Side-chain replacements in a minibinder against a Halomonas DUF4376 protein

The target was a DUF4376 domain-containing protein from Halomonas.

Target sequence: MFYSPSARGFYSKKVHKNIPSDAIEIAPAEHKKLLRGEAQGKIITIANGSIVLSNKPDISIKEHANAAKQRINAARDAALADGLPRDIAGEPDVVQTRPQDQINLLGLRAKAKSALDEGITEPVMKFRGEKNVTRYLTPDEMYTLTNDALAHIESIYDHSWERKDAIEVALEAEDRQSINSISW

Starting binder sequence: SDSSDAARRRFRRLIVRGYRRLKRRRRAGATRWDIMVELREFALENIEAFGIDREDAISLFQDFQDEQ

The predicted pose of the binder on its target:
Amino acid sequence: MFYSPSARGFYSKKVHKNIPSDAIEIAPAEHKKLLRGEAQGKIITIANGSIVLSNKPDISIKEHANAAKQRINAARDAALADGLPRDIAGEPDVVQTRPQDQINLLGLRAKAKSALDEGITEPVMKFRGEKNVTRYLTPDEMYTLTNDALAHIESIYDHSWERKDAIEVALEAEDRQSINSISW
Amino acid sequence: SDSSDAARRRFRRLIVRGYRRLKRRRRAGATRWDIMVELREFALENIEAFGIDREDAISLFQDFQDEQ
């Protein structure tokens, strides 16, 4: 019986015509020990020219922290993509709160504030939600709607930053268990 | 292109330096969100001076905000 490190497999002259050139001959008892070790979650490695069973290597604590932060980023992005359900000019819709929508919402809030300061009360401001229907809002309705959407976006980012700050604290404390438990 | 990439790198550095400046000067009670709103306005004001495409500038800012 042979073991090939490069192929990560067992070979027998009775079964296989071609055996890799790096294959190492092993006794039947050693073959059973290696199979039992793999069944227990160990890996076969070569140390000083000898076949050994080793534990699977752990990833670094920095890699764990980065993976946790990426899960937080994904959850934040999903929350932003969901939008904010709201009646828009009296009709059920969703205000889109994607990252690219932030500039438009900020601009519309500023225009609504300016119109309020000028005393405009007519529904002259256009808005489209997720349903892609043009609706006409008064400056007060637009100001309220855009403030609500921007506050929703702010709360999502604040939550993501709080989660990432907690991950960074756990990393600085070298607390792998805490890093693994931090979620959205 | 190489010149487009250079403009993007310069603009990213502007965003980073702007963030550090705003953090040092932030008033009591200013949140991280307040700083990001101000930084966005600063970045958009510099599009013409840096000769960067508006969509690229917005994307670079969003990448920065998202990675904080």

All structures and binding changes described here were computed with a model, not measured.

The first variant put isoleucine in place of Arg32, in the binder's second helix, and was predicted to diminish binding sharply. Arg32 had rested against the target's Trp161 and formed a salt bridge with its Asp165, whereas the variant could not be placed reliably on the target. A short, uncharged side chain cannot pair with aspartate, which probably contributed. The starting sequence remained the working design.

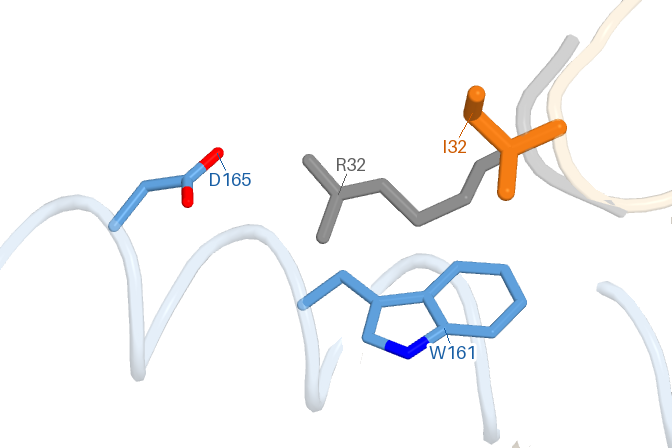
Isoleucine in place of Arg32 near target Trp161 and Asp165, with the old side chain gray, the new one orange and target residues blue. Dashes in these pictures mark polar contacts in a single prediction; the discussion ignores those that don't recur across predictions.

Tyrosine in place of Arg32, together with threonine in place of Gln65 in the third helix, also greatly diminished predicted binding. Gln65 had hydrogen bonded to target Gln102 and Tyr157 and leaned on the latter, so the variant disturbed polar contacts on both helices. No dependable complex emerged, and this variant alone could not separate the replacements.

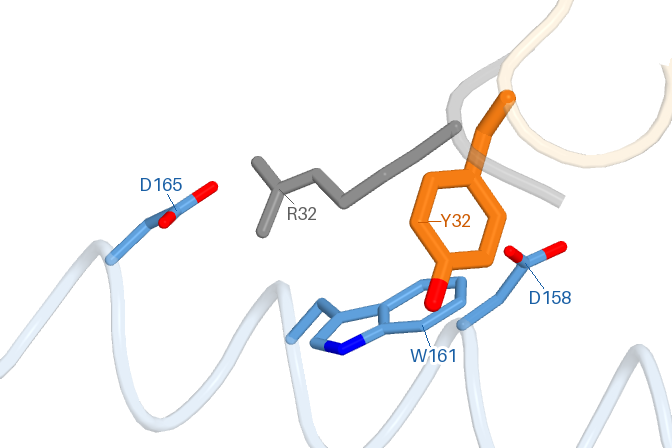
Tyrosine in place of Arg32, overlaid on the working design's pose, with target Asp158, Trp161 and Asp165.

With asparagine in place of Trp33, in the second helix, modelled binding was severely diminished. The tryptophan had lain against target Ile153, Glu154, Tyr157 and Trp161. A small polar amide presumably could not cover this largely hydrophobic stretch of helix, and the binder lost its defined position.

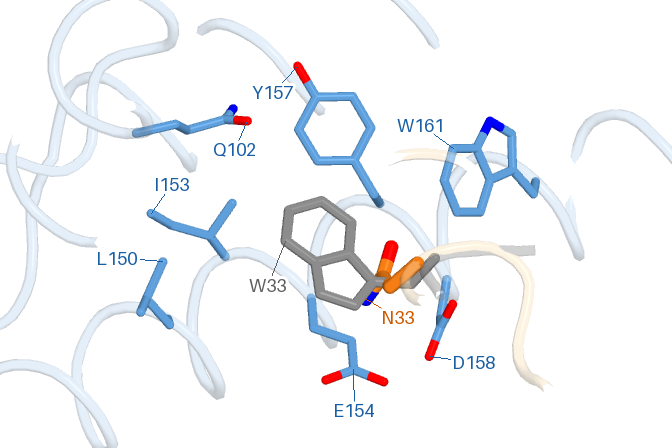
Asparagine in place of Trp33, overlaid on the working design's pose, with target residues including Ile153, Glu154, Tyr157 and Trp161.

A variant with leucine in place of Gln65 and tryptophan in place of Asp66, both late in the third helix, was predicted to diminish binding heavily. Asp66 had made backbone hydrogen bonds with target Arg76 and Lys164 and a hydrogen bond to Tyr157, although it sat near the like charge of Asp77. The variant had no reliable bound arrangement. Hydrophobic side chains may suit this polar patch poorly, but neither replacement was isolated.

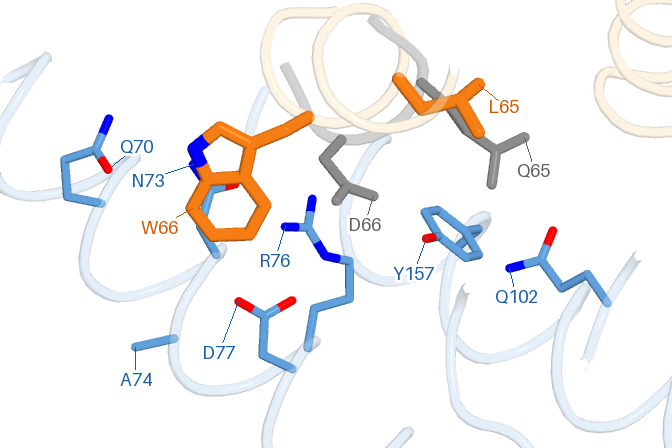
Leucine in place of Gln65 and tryptophan in place of Asp66, overlaid on the working design's pose, near target Arg76, Asp77, Gln102 and Tyr157.

Threonine in place of Trp33, combined with isoleucine in place of Gln68 at the binder's tail, left predicted binding greatly diminished. Gln68 had only grazed target Trp161 and Lys164, whereas Trp33 had been deeply engaged. Loss of the large ring was therefore the likelier reason that no convincing complex formed, though the tail could also have contributed.

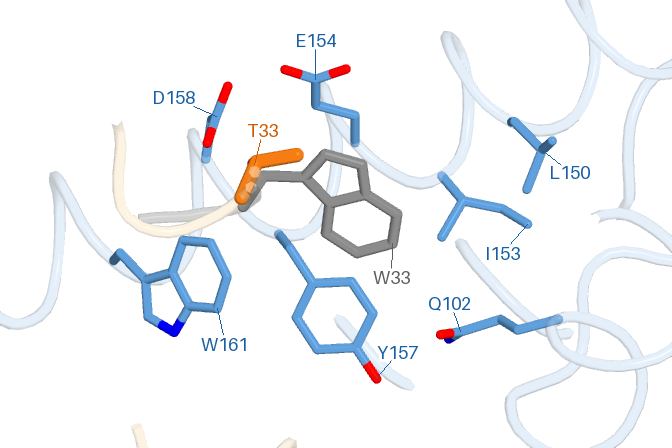
Threonine in place of Trp33, overlaid on the working design's pose, with target residues including Ile153, Glu154, Tyr157 and Trp161.

Histidine in place of Thr31, in the loop before the second helix, and leucine in place of Arg40, within that helix, were together predicted to diminish binding sharply. Thr31 had brushed target Glu154, while Arg40 had hydrogen bonded to target Gln102 and lain against it and Ile103. The variant's placement was too uncertain to show which change mattered.

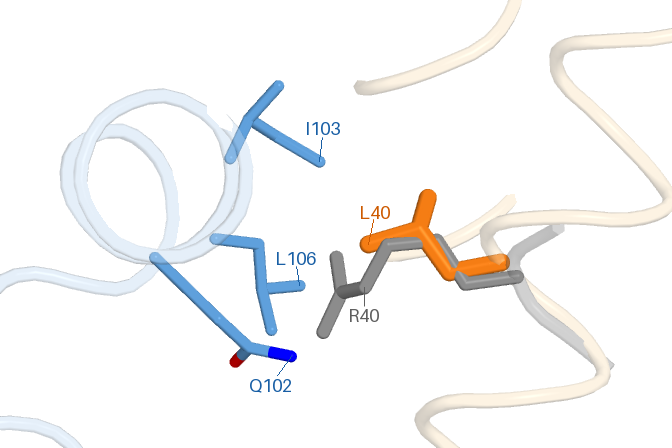
Leucine in place of Arg40, with target Gln102, Ile103 and Leu106.

Tyrosine in place of Asp66, on its own, strongly diminished computed binding. Removing the negative charge near target Asp77 might have seemed helpful, yet the binder no longer settled in a clear position. As with tryptophan here, a bulky ring may have fitted badly where aspartate had sat beside the target's positively charged Arg76 and Lys164.

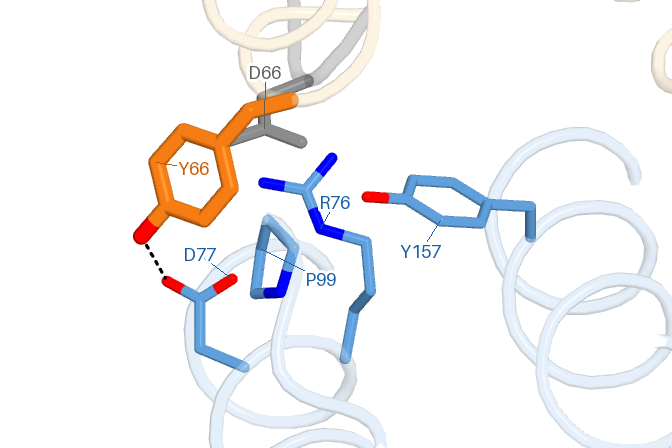
Tyrosine in place of Asp66, with target Arg76, Asp77, Pro99 and Tyr157.

Leucine in place of Arg32 was predicted to diminish binding by a wide margin. No trustworthy complex resulted. Leucine could in principle offer hydrophobic surface to target Trp161, but like isoleucine it had no charge for Asp165, suggesting that hydrophobicity alone was insufficient here.

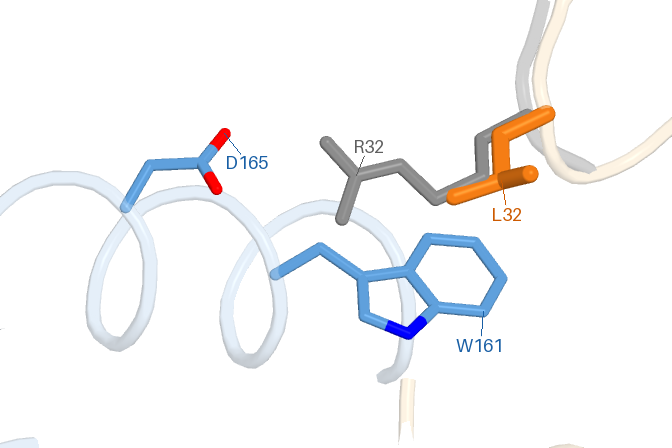
Leucine in place of Arg32, with target Trp161 and Asp165.

When tyrosine stood in place of Arg32 as the sole replacement, predicted binding was again greatly diminished. The binder had no well-defined placement, so an aromatic ring apparently could not substitute for arginine beside target Trp161 and Asp165. This replacement was enough to account for the earlier loss alongside threonine at position 65, whose own effect remained unknown.

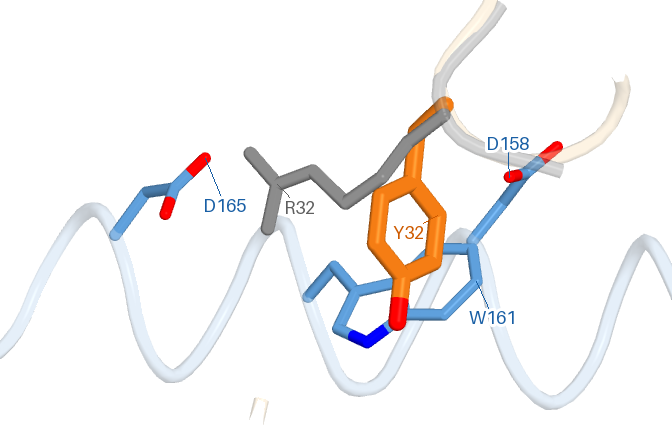
Tyrosine in place of Arg32, overlaid on the working design's pose, beside target Asp158, Trp161 and Asp165.

Leucine in place of Arg40, on its own, was predicted to boost binding greatly. Leu40 gave up the contacts with target Gln102 but stayed against Ile103. Elsewhere, binder Val37 met target Leu106, binder Ile58 met target Gln100, and binder Asp66 gained a backbone hydrogen bond with target Asn73. Asp66 also lost its packing and backbone bond with target Arg76, and binder Gln65 lost its bond to Gln102.

A compact hydrophobic side chain probably suited the surface around target Ile103 and Leu106 better than a long charged one. The result also implicated histidine at position 31 in the earlier loss, since the variants differed only there. The Leu40 variant became the working design.

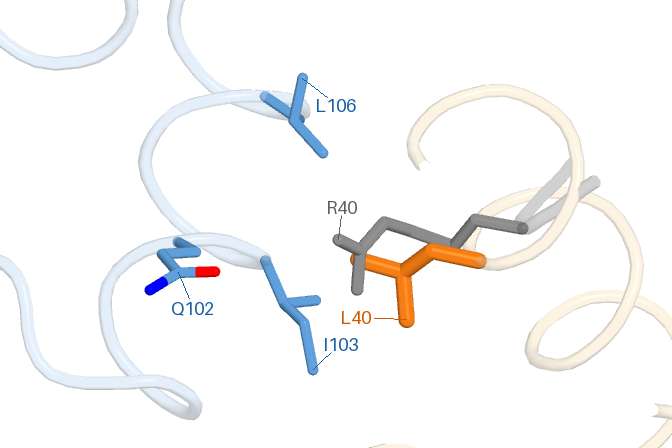
Leucine in place of Arg40, beside target Gln102, Ile103 and Leu106.

Glutamate in place of Gln68 sharply diminished modelled binding relative to the new working design. Both versions of this terminal residue made only glancing contact with target Trp161 and Lys164. The replacement added a negative charge, but the contacts did not explain the loss.

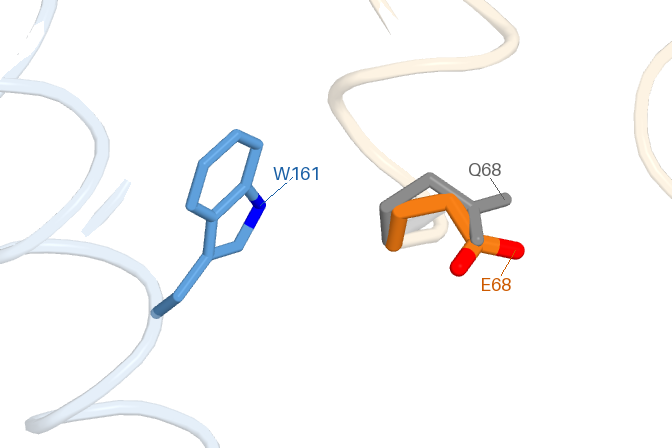
Glutamate in place of Gln68, with target Trp161.

Alanine in place of Leu44, in the second helix, and aspartate in place of Glu55, in the third, were together predicted to boost binding. Ala44 still touched target Ile103, as leucine had, and position 55 had no lasting target contact in either form. Binder Gln62 gained a hydrogen bond to target Tyr157. A smaller residue at position 44 may have let the helices seat more comfortably, but neither replacement could be credited alone. Both were carried into the working design.

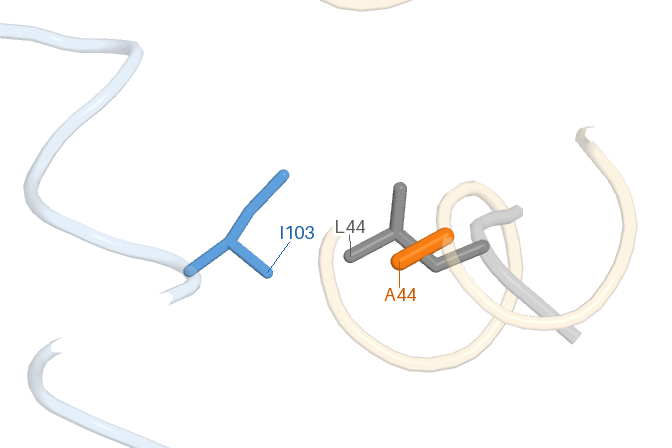
Alanine in place of Leu44, with target Ile103.

Arginine in place of Met36, in the second helix, left predicted binding essentially unchanged. Like methionine, it lay along target Tyr157 and Trp161, and it added hydrogen bonds to Gln102 and Tyr157. Binder Asp66 gained a salt bridge with target Lys164 but lost its contacts with Asn73, and binder Gln62 lost contact with target Pro99. The gains and losses may have offset each other, and Met36 was retained.

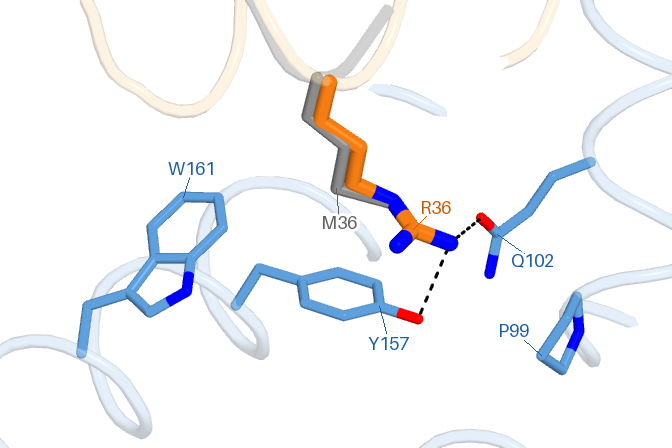
Arginine in place of Met36, with target Pro99, Gln102, Tyr157 and Trp161.

A variant carrying isoleucine in place of Trp33 and tryptophan in place of Gln62, in the third helix, was predicted to diminish binding severely. In the working design, Trp33 covered target Leu150, Ile153, Glu154 and Trp161, while Gln62 touched target Pro99 and hydrogen bonded to Tyr157. The variant gave no credible complex. Isoleucine may have been too small despite being hydrophobic, although added bulk at position 62 could also have been responsible.

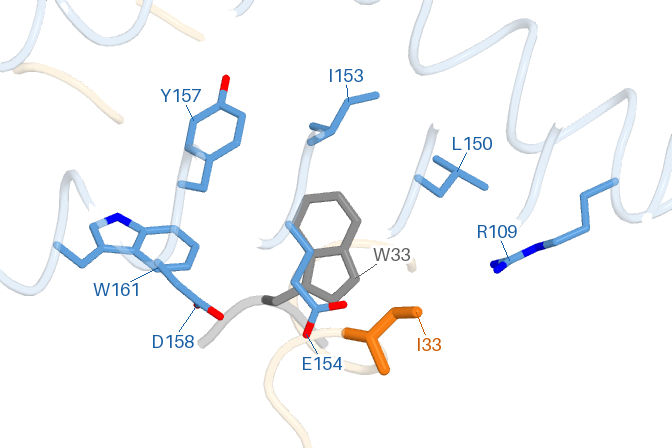
Isoleucine in place of Trp33, overlaid on the working design's pose, with target residues including Leu150, Ile153, Glu154 and Trp161.

Glutamate in place of Phe42, in the second helix, made no appreciable difference to computed binding. Neither side chain engaged the target consistently, which probably explained why so large a chemical change was tolerated. The working design kept phenylalanine.

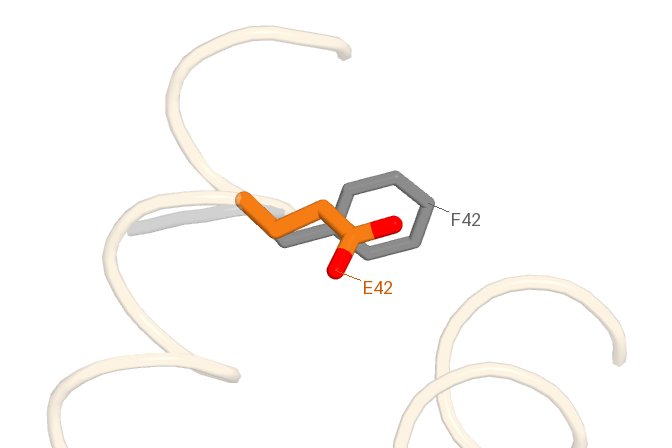
Glutamate in place of Phe42, with no target residue close enough to be drawn.

With arginine in place of Ala49, farther along the same helix, predicted binding stayed about level. Alanine had made no persistent contact with the target, and the longer, charged arginine found none either. The replacement was not carried forward.

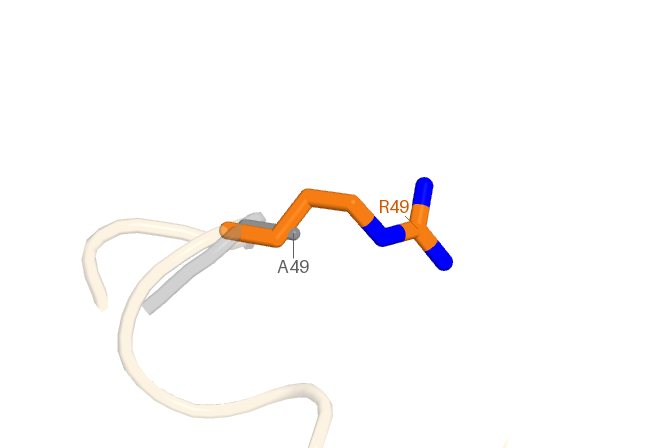
Arginine in place of Ala49, with no target residue near enough to appear.

Tyrosine in place of Leu40 was predicted to diminish binding. The ring lay against target Gln102 and Ile103, and the residue hydrogen bonded to the backbone of Pro99. Binder Arg54 traded its hydrogen bond with target Asn104 for one with the backbone of Gln100, while binder Gln65 gained a backbone bond with target Arg76 and contact with Tyr157. However, binder Ala44 and Ile58 both lost touch with target Ile103. The larger side chain seemed to disrupt the hydrophobic cluster there at a cost the new bonds did not repay, and Leu40 stayed.

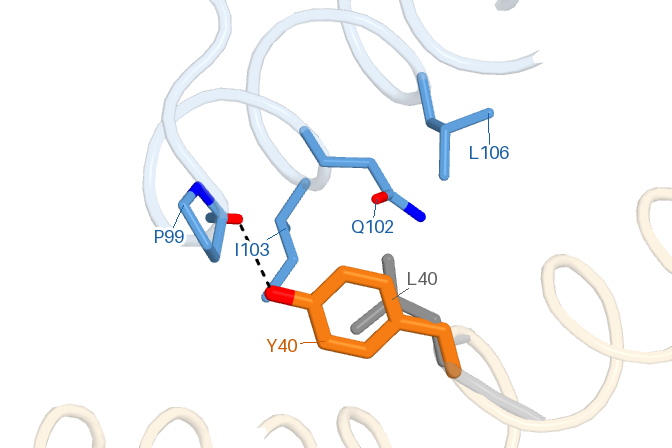
Tyrosine in place of Leu40, with target Pro99, Gln102, Ile103 and Leu106.

Arginine in place of Met36, paired with leucine in place of Arg54 in the third helix, left modelled binding much the same. Arg36 again lay along target Tyr157 and Trp161 and hydrogen bonded to Gln102 and Tyr157. Leu54 lost arginine's bond to target Asn104 and only skimmed Ile103, while binder Glu41 gained contact with target Leu106. Binder Asp66 formed a salt bridge with target Lys164 and no longer sat near Asp77, but lost its contacts with Asn73. These exchanges appeared to balance, and neither replacement was kept.

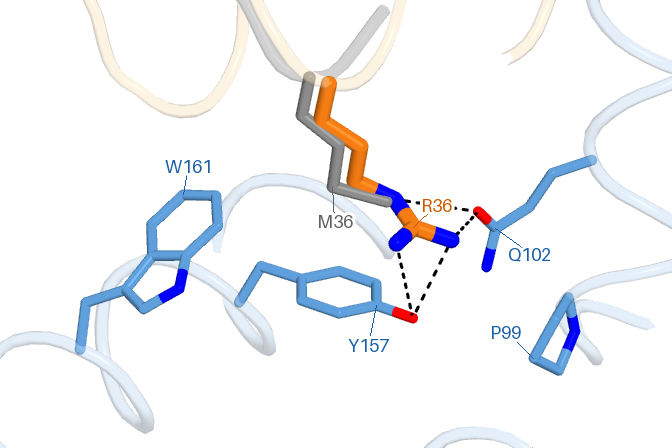
Arginine in place of Met36, beside target Pro99, Gln102, Tyr157 and Trp161.

The best design overall carried leucine in place of Arg40, alanine in place of Leu44 and aspartate in place of Glu55. Together these were predicted to boost binding greatly over the starting binder, and the interface was modelled with confidence.

Final binder sequence: SDSSDAARRRFRRLIVRGYRRLKRRRRAGATRWDIMVELLEFAAENIEAFGIDRDDAISLFQDFQDEQ

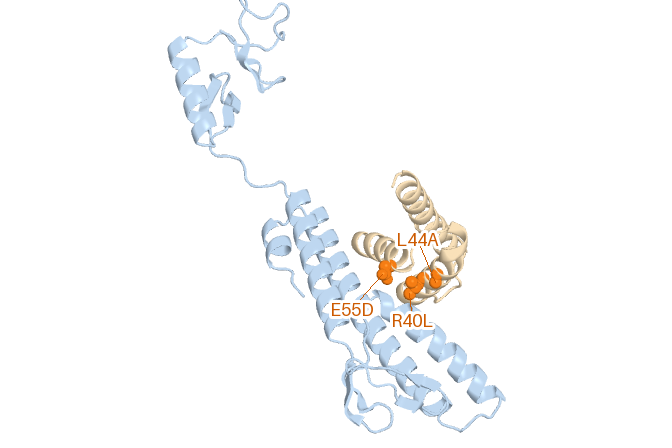
The whole final complex, with the target pale blue, the binder pale orange and the changed side chains Leu40, Ala44 and Asp55 as orange spheres.

The predictions favored a binder whose second and third helices covered the target surfaces around Trp161 and Ile103. Near Trp161, they favored arginine at binder position 32, able both to lie on the ring and to pair with target Asp165, and tryptophan at position 33, broad enough to reach from target Leu150 to Trp161. Position 36 accepted either methionine or arginine, both long and flexible. Around target Ile103 and Leu106, the preference was for compact hydrophobic side chains, supplied by binder Val37, Leu40, Ala44 and Ile58, with the clearest evidence for leucine at position 40.

Polar residues completed the predicted interface. Binder Gln62 hydrogen bonded to target Tyr157, and binder Asp66 formed a salt bridge with target Arg76 and backbone bonds with Asn73 and Lys164. The bond from binder Arg54 to target Asn104 appeared dispensable, at least alongside Arg36, and binder positions 42 and 49 tolerated charged replacements without benefit. The predictions argued against hydrophobic or aromatic residues at position 32, smaller residues at 33, arginine or tyrosine at 40, aromatic rings at 66, glutamate at 68 and, alongside Leu40, histidine at 31. They also gave no advantage to new hydrogen bonds that came at the expense of packing around target Ile103.